A nanobody against a bacterial DUF4242 domain-containing protein

The target, a bacterial DUF4242 domain-containing protein, has this sequence: MPRYLIERTFPDGLNLPMNDIGATALGGIIMRNAEKGVTWVQSFVSPDKSKSFCIYDSPSPEAIRSTAQKNSLPVDKITEVRVLDPYFYR

The binder, a nanobody numbered sequentially along its chain, starts as: QVQLQESGGGLVQAGGSLRLSCAASAAISGAEVTGWYRQAPGKERAAAAAAYGPNYTWAADSVKGRFTISRDNAKNTVYLQMNSLKPEDTAVYYCAAFDISSPRGDYWGQGTQVTVSS

Folding the sequences together gives this model.
């Protein structure tokens, strides 16, 4: 399964609190992504919450754009990537 | 500017049912979570049930199987169906809506009282 890096900009800031509301949003996003074979791996969020860098496994960039549209999430750029992990080399 | 208004609260006997409604003054944009919080006397406000969009829902363990949240987007209305009510469900119930893309999209209603007598 190809892996992608998705860059997103949130002009007003990402609002994903560490509580049941945030968990509900995340669960719903995961469910909608799964309908297109898109699996969330990990995300990184800037300290001011204005940008996110999400790692997804997906059959295509088109599937990622389709699920982002359904989730009303912005997509600035999608880049196919591969893993380099220091543990693999030591 | 979205305003939320709850209705449907009142006095009910234990084992009974109520349906709360929350009307929004406009459609809530973006990826949104809608939910019902409750605050019992002397307790902190806590989430009872929530929904992400039309299809994904959650309920707290204390109400799971008894409370069902639903949403009618055409009417900009969120519902809480409360069945098998217990005296411990007595609280002020608040409707809320949150947009995960913007903290400026957080809205709260004024609350509606639910009282469950034994």
């Amino acid at each position: 399964m190809p892996r992608y890096l998705i860059e997103r900009t949130f002009p007003d800031g990402l609002n994903l609190p560490m509580n049941d509301i945030g968990a509900t949003a995340l669960g719903g996003i995961i469910m909608r992504n799964a309908e297109k074979g898109v699996t969330w791996v990990q995300s990184f969020v800037s300290p001011d919450k204005s940008k996110s860098f999400c790692i997804y496994d997906s059959p295509s960039p088109e599937a990622i754009r389709s699920t982002a549209q359904k989730n009303s999430l912005p997509v600035d750029k999608i880049t196919e990537v591969r893993v380099l992990d220091p543990y693999f080399y030591r | 500017q979205v305003q939320l208004q709850e209705s449907g609260g009142g006095l009910v006997q234990a084992g009974g049912s109520l349906r709360l409604s929350c009307a929004a003054s406009a459609a809530i944009s973006g990826a949104e979570v809608t939910g019902w919080y409750r605050q019992a006397p002397g307790k902190e406000r806590a989430a009872a049930a929530a929904a992400y969009g039309p299809n994904y829902t959650w309920a707290a363990d204390s109400v799971k199987g008894r409370f069902t949240i639903s949403r009618d987007n055409a009417k900009n209305t969120v519902y809480l169906q409360m069945n098998s009510l217990k005296p411990e469900d007595t609280a002020v119930y608040y409707c809320a809506a949150f947009d995960i893309s913007s903290p400026r999209g957080d809205y709260w209603g004024q609350g509606t009282q639910v009282t469950v007598s034994s």

The site has a helical part, chiefly target residues D20 to R32, and a loop part that includes F10, D12, G13, N15 and P17, with N71, S72 and L73 nearby. The binder's Y52, Y56 and W58, in CDR2, lie along the helix, while V33, Y37 and F98 meet target I21. CDR3 runs beside the target loop and hydrogen bonds to N15.

Every structure and binding effect described here is a computer prediction, not a measurement. Each trial is compared with the parent sequence, the best design up to that point.

The first trial combines G30D, A50I, Y52W and S101M, and predicted binding is greatly reduced. The variant has no reliable pose. In the parent, Y52 lies across target T24, A25, G28, I29 and R32 and hydrogen bonds to N71. Tryptophan is larger and lacks the hydroxyl, and isoleucine adds bulk against target T24, so crowding is plausible, though no single swap can be blamed.

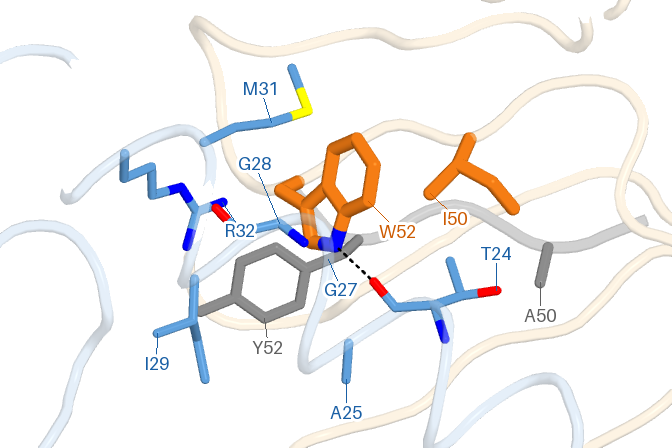
Y52W and A50I near target T24, G28 and R32, with old side chains gray, new ones orange and target residues blue. These views use one predicted model apiece and draw its polar contacts as dashes; the description keeps to bonds found in a majority of the models.

With Y52R, Y56L, S101E and P103S together, the design ranks far worse, and its placement is uncertain. Both tyrosines had covered target helix glycines, G28 for Y52 and G27 and G28 for Y56. Glycine leaves a flat patch that suits a ring, which arginine and leucine may cover poorly. The CDR3 swaps could also contribute.

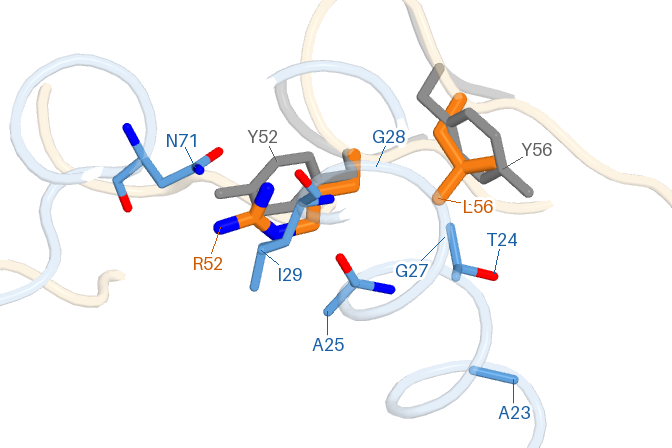
Y52R and Y56L, overlaid on the parent's pose, near target T24, G27 and G28.

S102Q alone is predicted to be very harmful. The binder's serine sits against target D12, and with glutamine no dependable complex emerges. A longer side chain may be hard to accommodate so near the target loop.

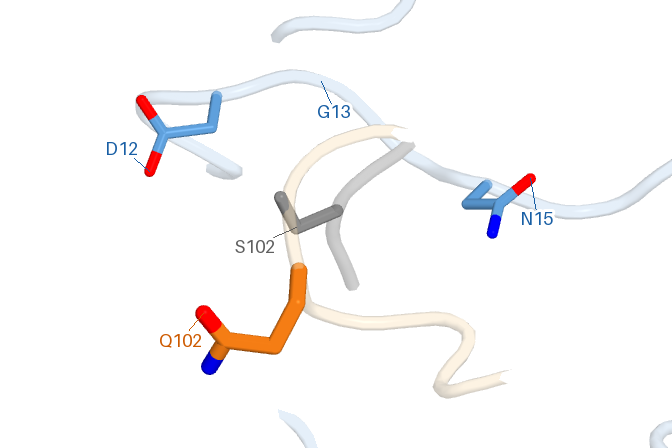
S102Q beside target D12, G13 and N15.

Pairing A50Y with I100A makes predicted affinity fall sharply and leaves the pose unresolved. The binder's A50 rests against target T24, where a tyrosine may not fit. I100 bonds to target N15 backbone to backbone, which alanine could also do, but the swaps are not tested separately.

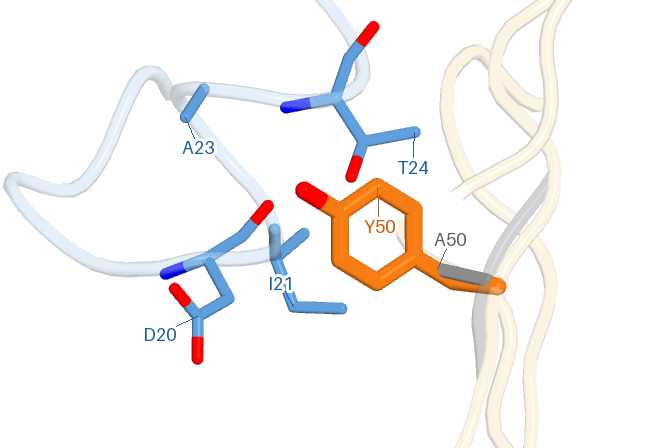
A50Y, overlaid on the parent's pose, near target D20, I21 and T24.

Next comes W58E, and predicted binding is much weaker, with no trustworthy pose. The tryptophan had rested on target D20. Glutamate removes a broad packing surface and would put a negative charge near another, either of which could explain the loss.

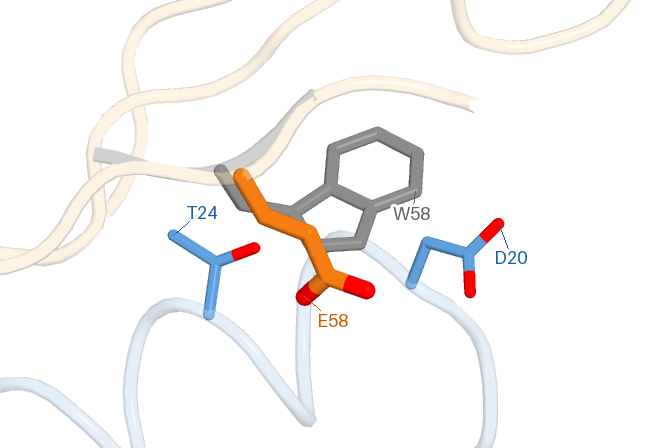
W58E, overlaid on the parent's pose, with target D20 and T24.

The CDR1 swap V33L improves predicted binding. Valine touches target I21 and A25, and leucine keeps these while reaching T24. Its extra carbon probably fills space against this largely nonpolar face of the helix. Elsewhere, binder A47 now meets target I21, I100 meets L73, and S102 hydrogen bonds to D12. L33 is carried forward.

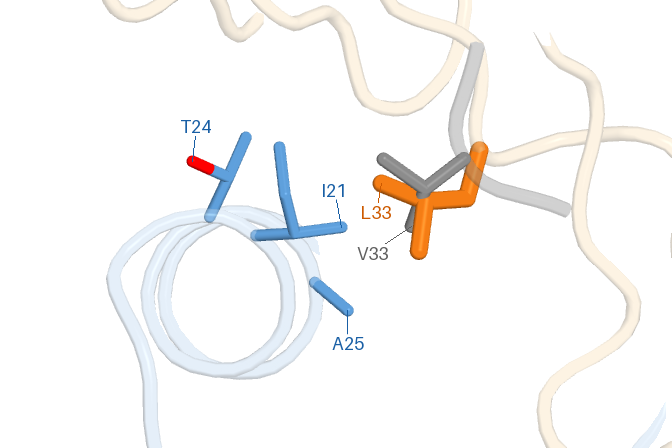
V33L against target I21, T24 and A25.

When N55D and P103A are added, the design ranks better. Binder position 55 only grazes target M31 either way. At 103, proline lay against target D12 and N15, whereas alanine forms backbone hydrogen bonds with D12 and G13. Alanine has the backbone NH that proline lacks, a plausible though unisolated source of the gain. Binder S102 trades its contacts with target D12 for a backbone bond to N15, and S101 loses a bond to S72. Both swaps join the parent sequence.

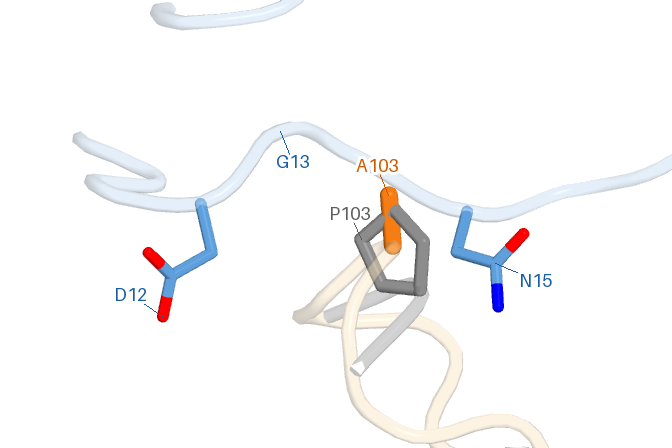
P103A beside target D12, G13 and N15.

D99Q with S102N lowers predicted affinity. Both binder positions keep their backbone bonds to target N15, and N102 adds packing on D12 and a backbone bond with G13. Binder S101 also regains its bond to target S72. However, R104 loses the salt bridge it makes to target D12 in the parent, and I100 leaves L73. These losses may outweigh the additions.

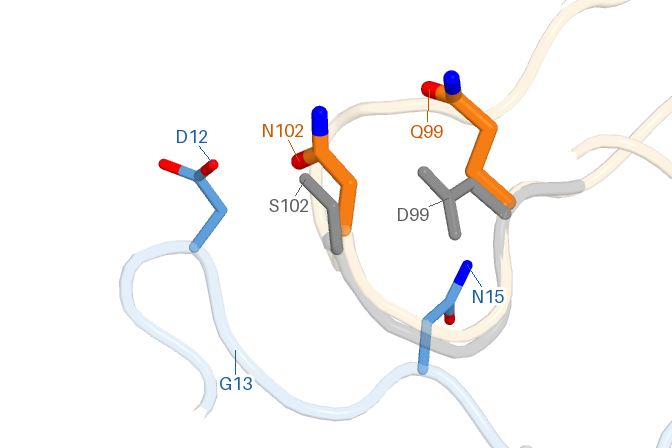
S102N and D99Q near target D12, G13 and N15.

For I100F, predicted binding is greatly reduced. The phenylalanine keeps the backbone bond to target N15 and the contact with L73, and also reaches L16, A25 and I29. Yet binder D99 loses its backbone bond to N15, and R104 no longer packs against D12. The ring may wedge in at the expense of CDR3's alignment, so more contact need not mean a better fit.

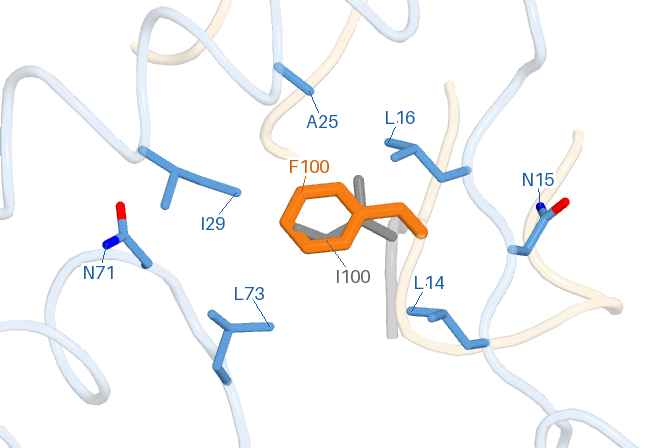
I100F among target N15, L16, A25, I29 and L73.

A trial of Y56S, W58K, F98M and R104K ranks far worse and yields no convincing pose. It removes the binder's rings from the glycine patch, from target D20 and T24, and from I21. Lysine preserves the charge facing target D12, though not arginine's shape. Lost aromatic surface is a likely cause, but the effects cannot be separated.

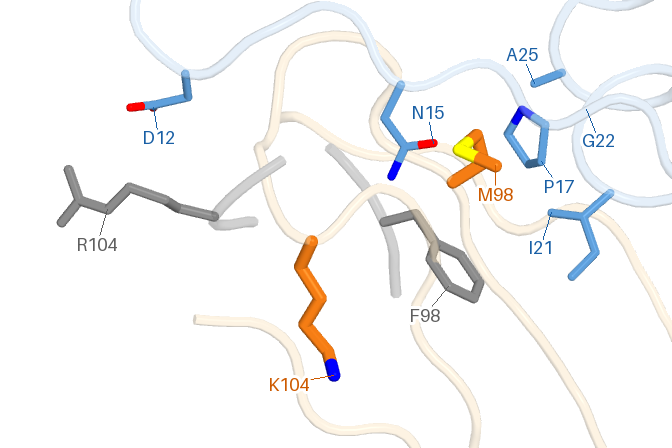
F98M and R104K with target D12, P17 and I21.

D55P is predicted to be harmful. The binder's aspartate scarcely reaches target M31, and proline packs against it, so the contacts do not explain the result. Proline may restrict the CDR2 backbone unfavorably.

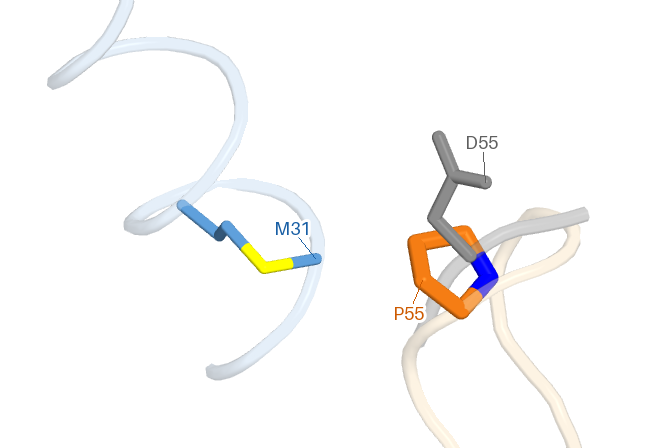
D55P next to target M31.

Under Y52W, P54R, Y56S and I100Q, predicted affinity falls steeply, and the binder cannot be placed with confidence. Both tyrosines on the target helix are again replaced. In addition, arginine brings a positive charge near target R32, and glutamine puts a polar group where isoleucine met L73. Any of these could be costly.

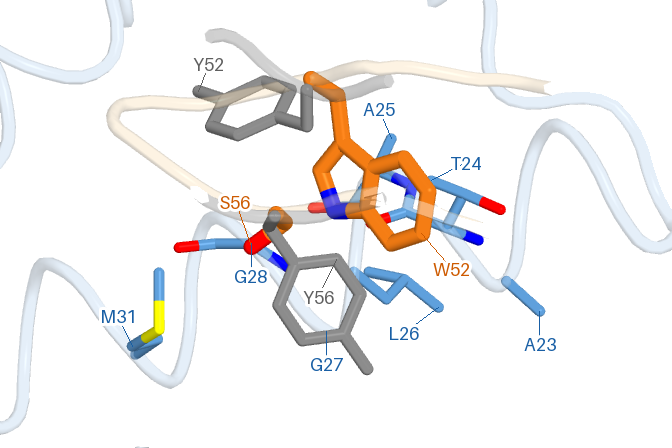
Y52W and Y56S, overlaid on the parent's pose, near target T24, G27, G28 and M31.

Rewriting CDR3 with F98G, D99R, I100F and S102N gives much weaker predicted binding and no settled pose. Glycine removes the ring on target I21, and arginine reverses a charge in the stretch bonded to N15. The set also includes I100F, already unfavorable alone.

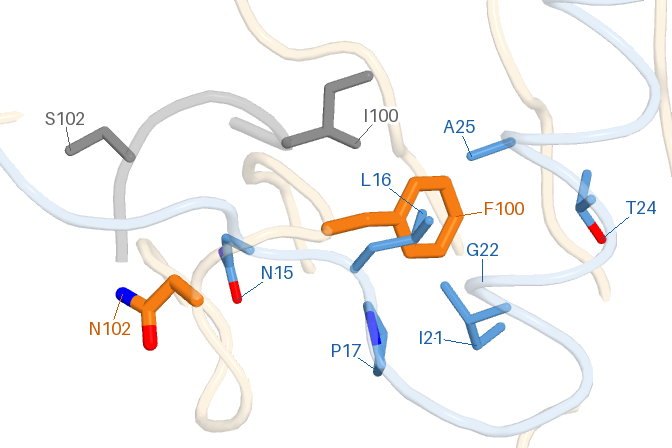
I100F and S102N, overlaid on the parent's pose, near target N15, L16 and I21.

G53N and S102M together are predicted to be very harmful, with the binding geometry left in doubt. Binder G53 lies at the fringe of target R32, and S102 bonds through its backbone to N15. Methionine resembles glutamine in length, which fits limited room at 102, but losing glycine's flexibility in CDR2 could matter too.

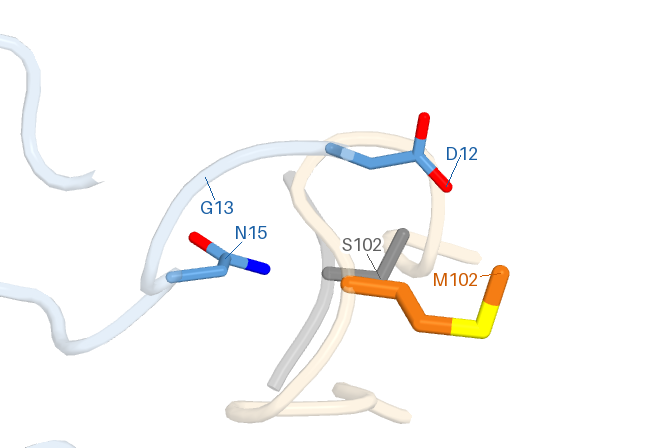
S102M beside target D12, G13 and N15.

With D55F and S101N, predicted binding is essentially unchanged. F55 makes no lasting contact with the target. N101 stays against target F10 and bonds to the backbone of S72, while binder S102 gains a backbone bond with G13 and R104 loses packing on D12. The changes may be minor or may cancel, and the parent sequence is kept.

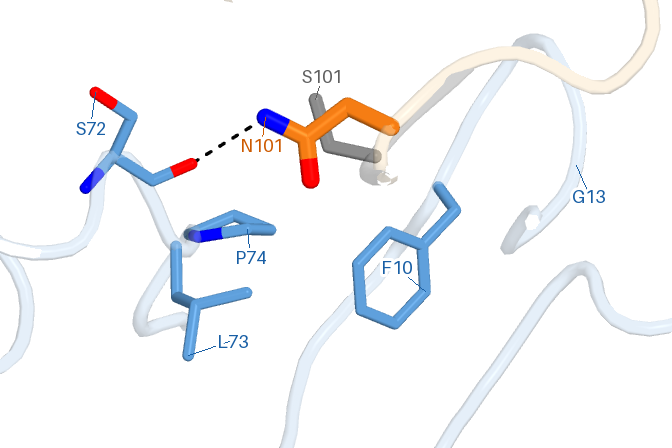
S101N near target F10, S72 and L73.

The pair Y56W and S102T ranks worse. Tryptophan covers target T24, G27, G28 and M31, as tyrosine did, and adds a hydrogen bond to the T24 backbone. Threonine keeps the backbone bond to target N15. Nothing in these contacts accounts for the decline.

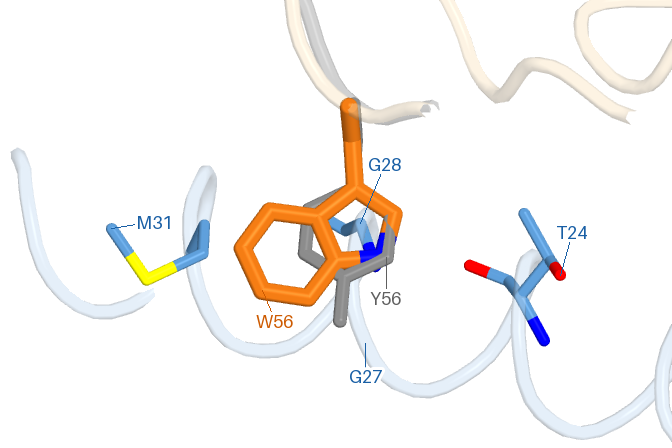
Y56W over target T24, G27, G28 and M31.

S102Q, now tried in the current parent sequence, reduces predicted binding sharply. The backbone bond to target N15 survives, but binder R104 loses both its packing and its salt bridge with D12. This suggests that a long side chain at 102 disturbs its neighbor's hold on the target loop.

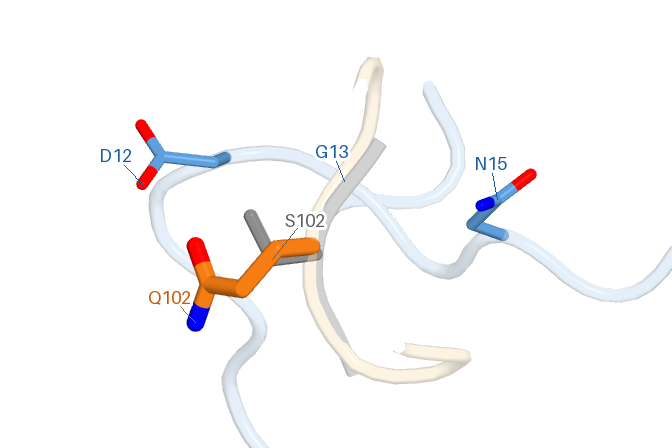
S102Q with target D12, G13 and N15.

Combining A103P with D106N weakens predicted binding. N106 bonds to target N15 as aspartate did. The restored proline packs on target D12, G13 and N15 but gives up alanine's backbone bonds. Binder S102 recovers its contacts with D12, while R104 loses packing there. The result again points to a free NH at 103, although a second swap is again present.

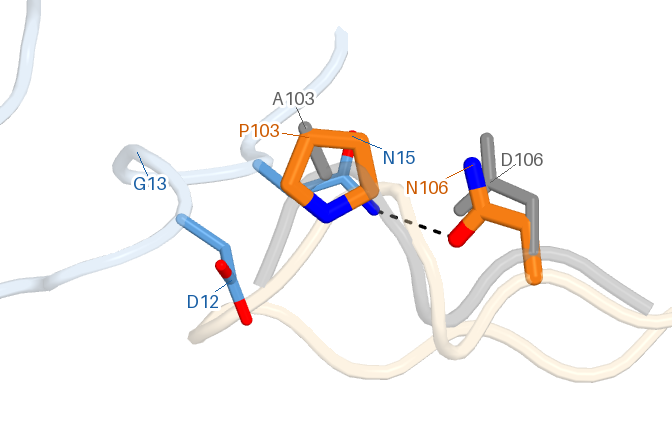
A103P and D106N near target D12, G13 and N15.

With F98Y, S101V, S102N and D106S, predicted affinity rises. Y98 keeps target I21 and extends to P17, V101 offers a nonpolar side chain to F10, and S106 retains the bond to N15. N102 adds packing on target D12 and a backbone bond with G13, and this time the R104 salt bridge persists. Elsewhere, binder L33 shifts from target T24 to P17, Y37 bonds to N19, and A50 reaches I21, while Y52 loses its bond to N71 and I100 leaves L73. The credit belongs to the set, and all four swaps are kept.

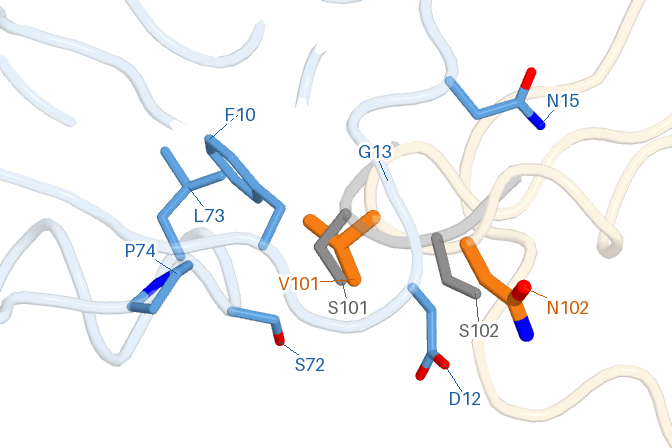
S101V and S102N near target F10, D12, G13 and N15.

This design, carrying V33L, N55D, F98Y, S101V, S102N, P103A and D106S, is the best overall. It ranks far better than the start and has a confidently predicted interface. Its sequence is: QVQLQESGGGLVQAGGSLRLSCAASAAISGAELTGWYRQAPGKERAAAAAAYGPDYTWAADSVKGRFTISRDNAKNTVYLQMNSLKPEDTAVYYCAAYDIVNARGSYWGQGTQVTVSS

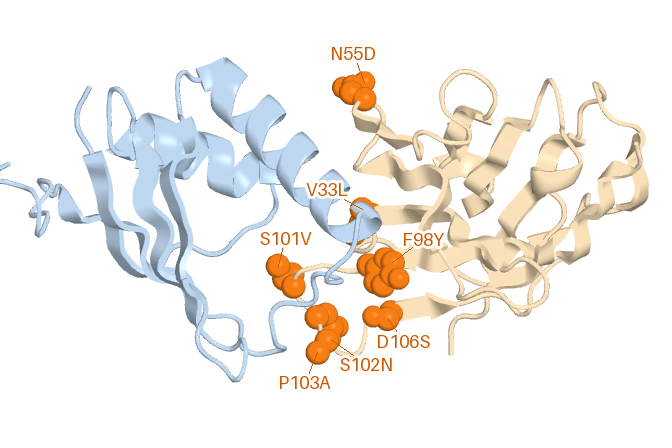
The final complex, with the target pale blue, the binder pale orange and the side chains that differ from the start as orange spheres.

On the target helix, the predictions favor broad, mostly nonpolar coverage. Binder L33, the one gain traced to a single swap, joins Y37, A47, A50 and Y98 around target I21. Tyrosines at binder 52 and 56 cover the G27 and G28 patch, and W58 lies on target D20 and T24. Every variant that replaces one of these three rings or enlarges A50 ranks worse, although only W58 is tested alone.

On the target loop, the predictions favor backbone hydrogen bonds from binder residues 99, 100, 102 and 103 to D12, G13 and N15. That arrangement appears to suit isoleucine at 100, a modest side chain at 101 against target F10, serine or asparagine at 102, alanine at 103, and a small polar residue at 106 bonded to target N15. Salt bridges from binder R104 to target D12 and from binder E32 to target R32 complete the interface.

The predictions argue against glutamate at binder 58, phenylalanine at 100, long side chains at 102, and proline at 55 and probably 103. An added contact seems worthwhile only when the neighboring packing and hydrogen bonds can accommodate it.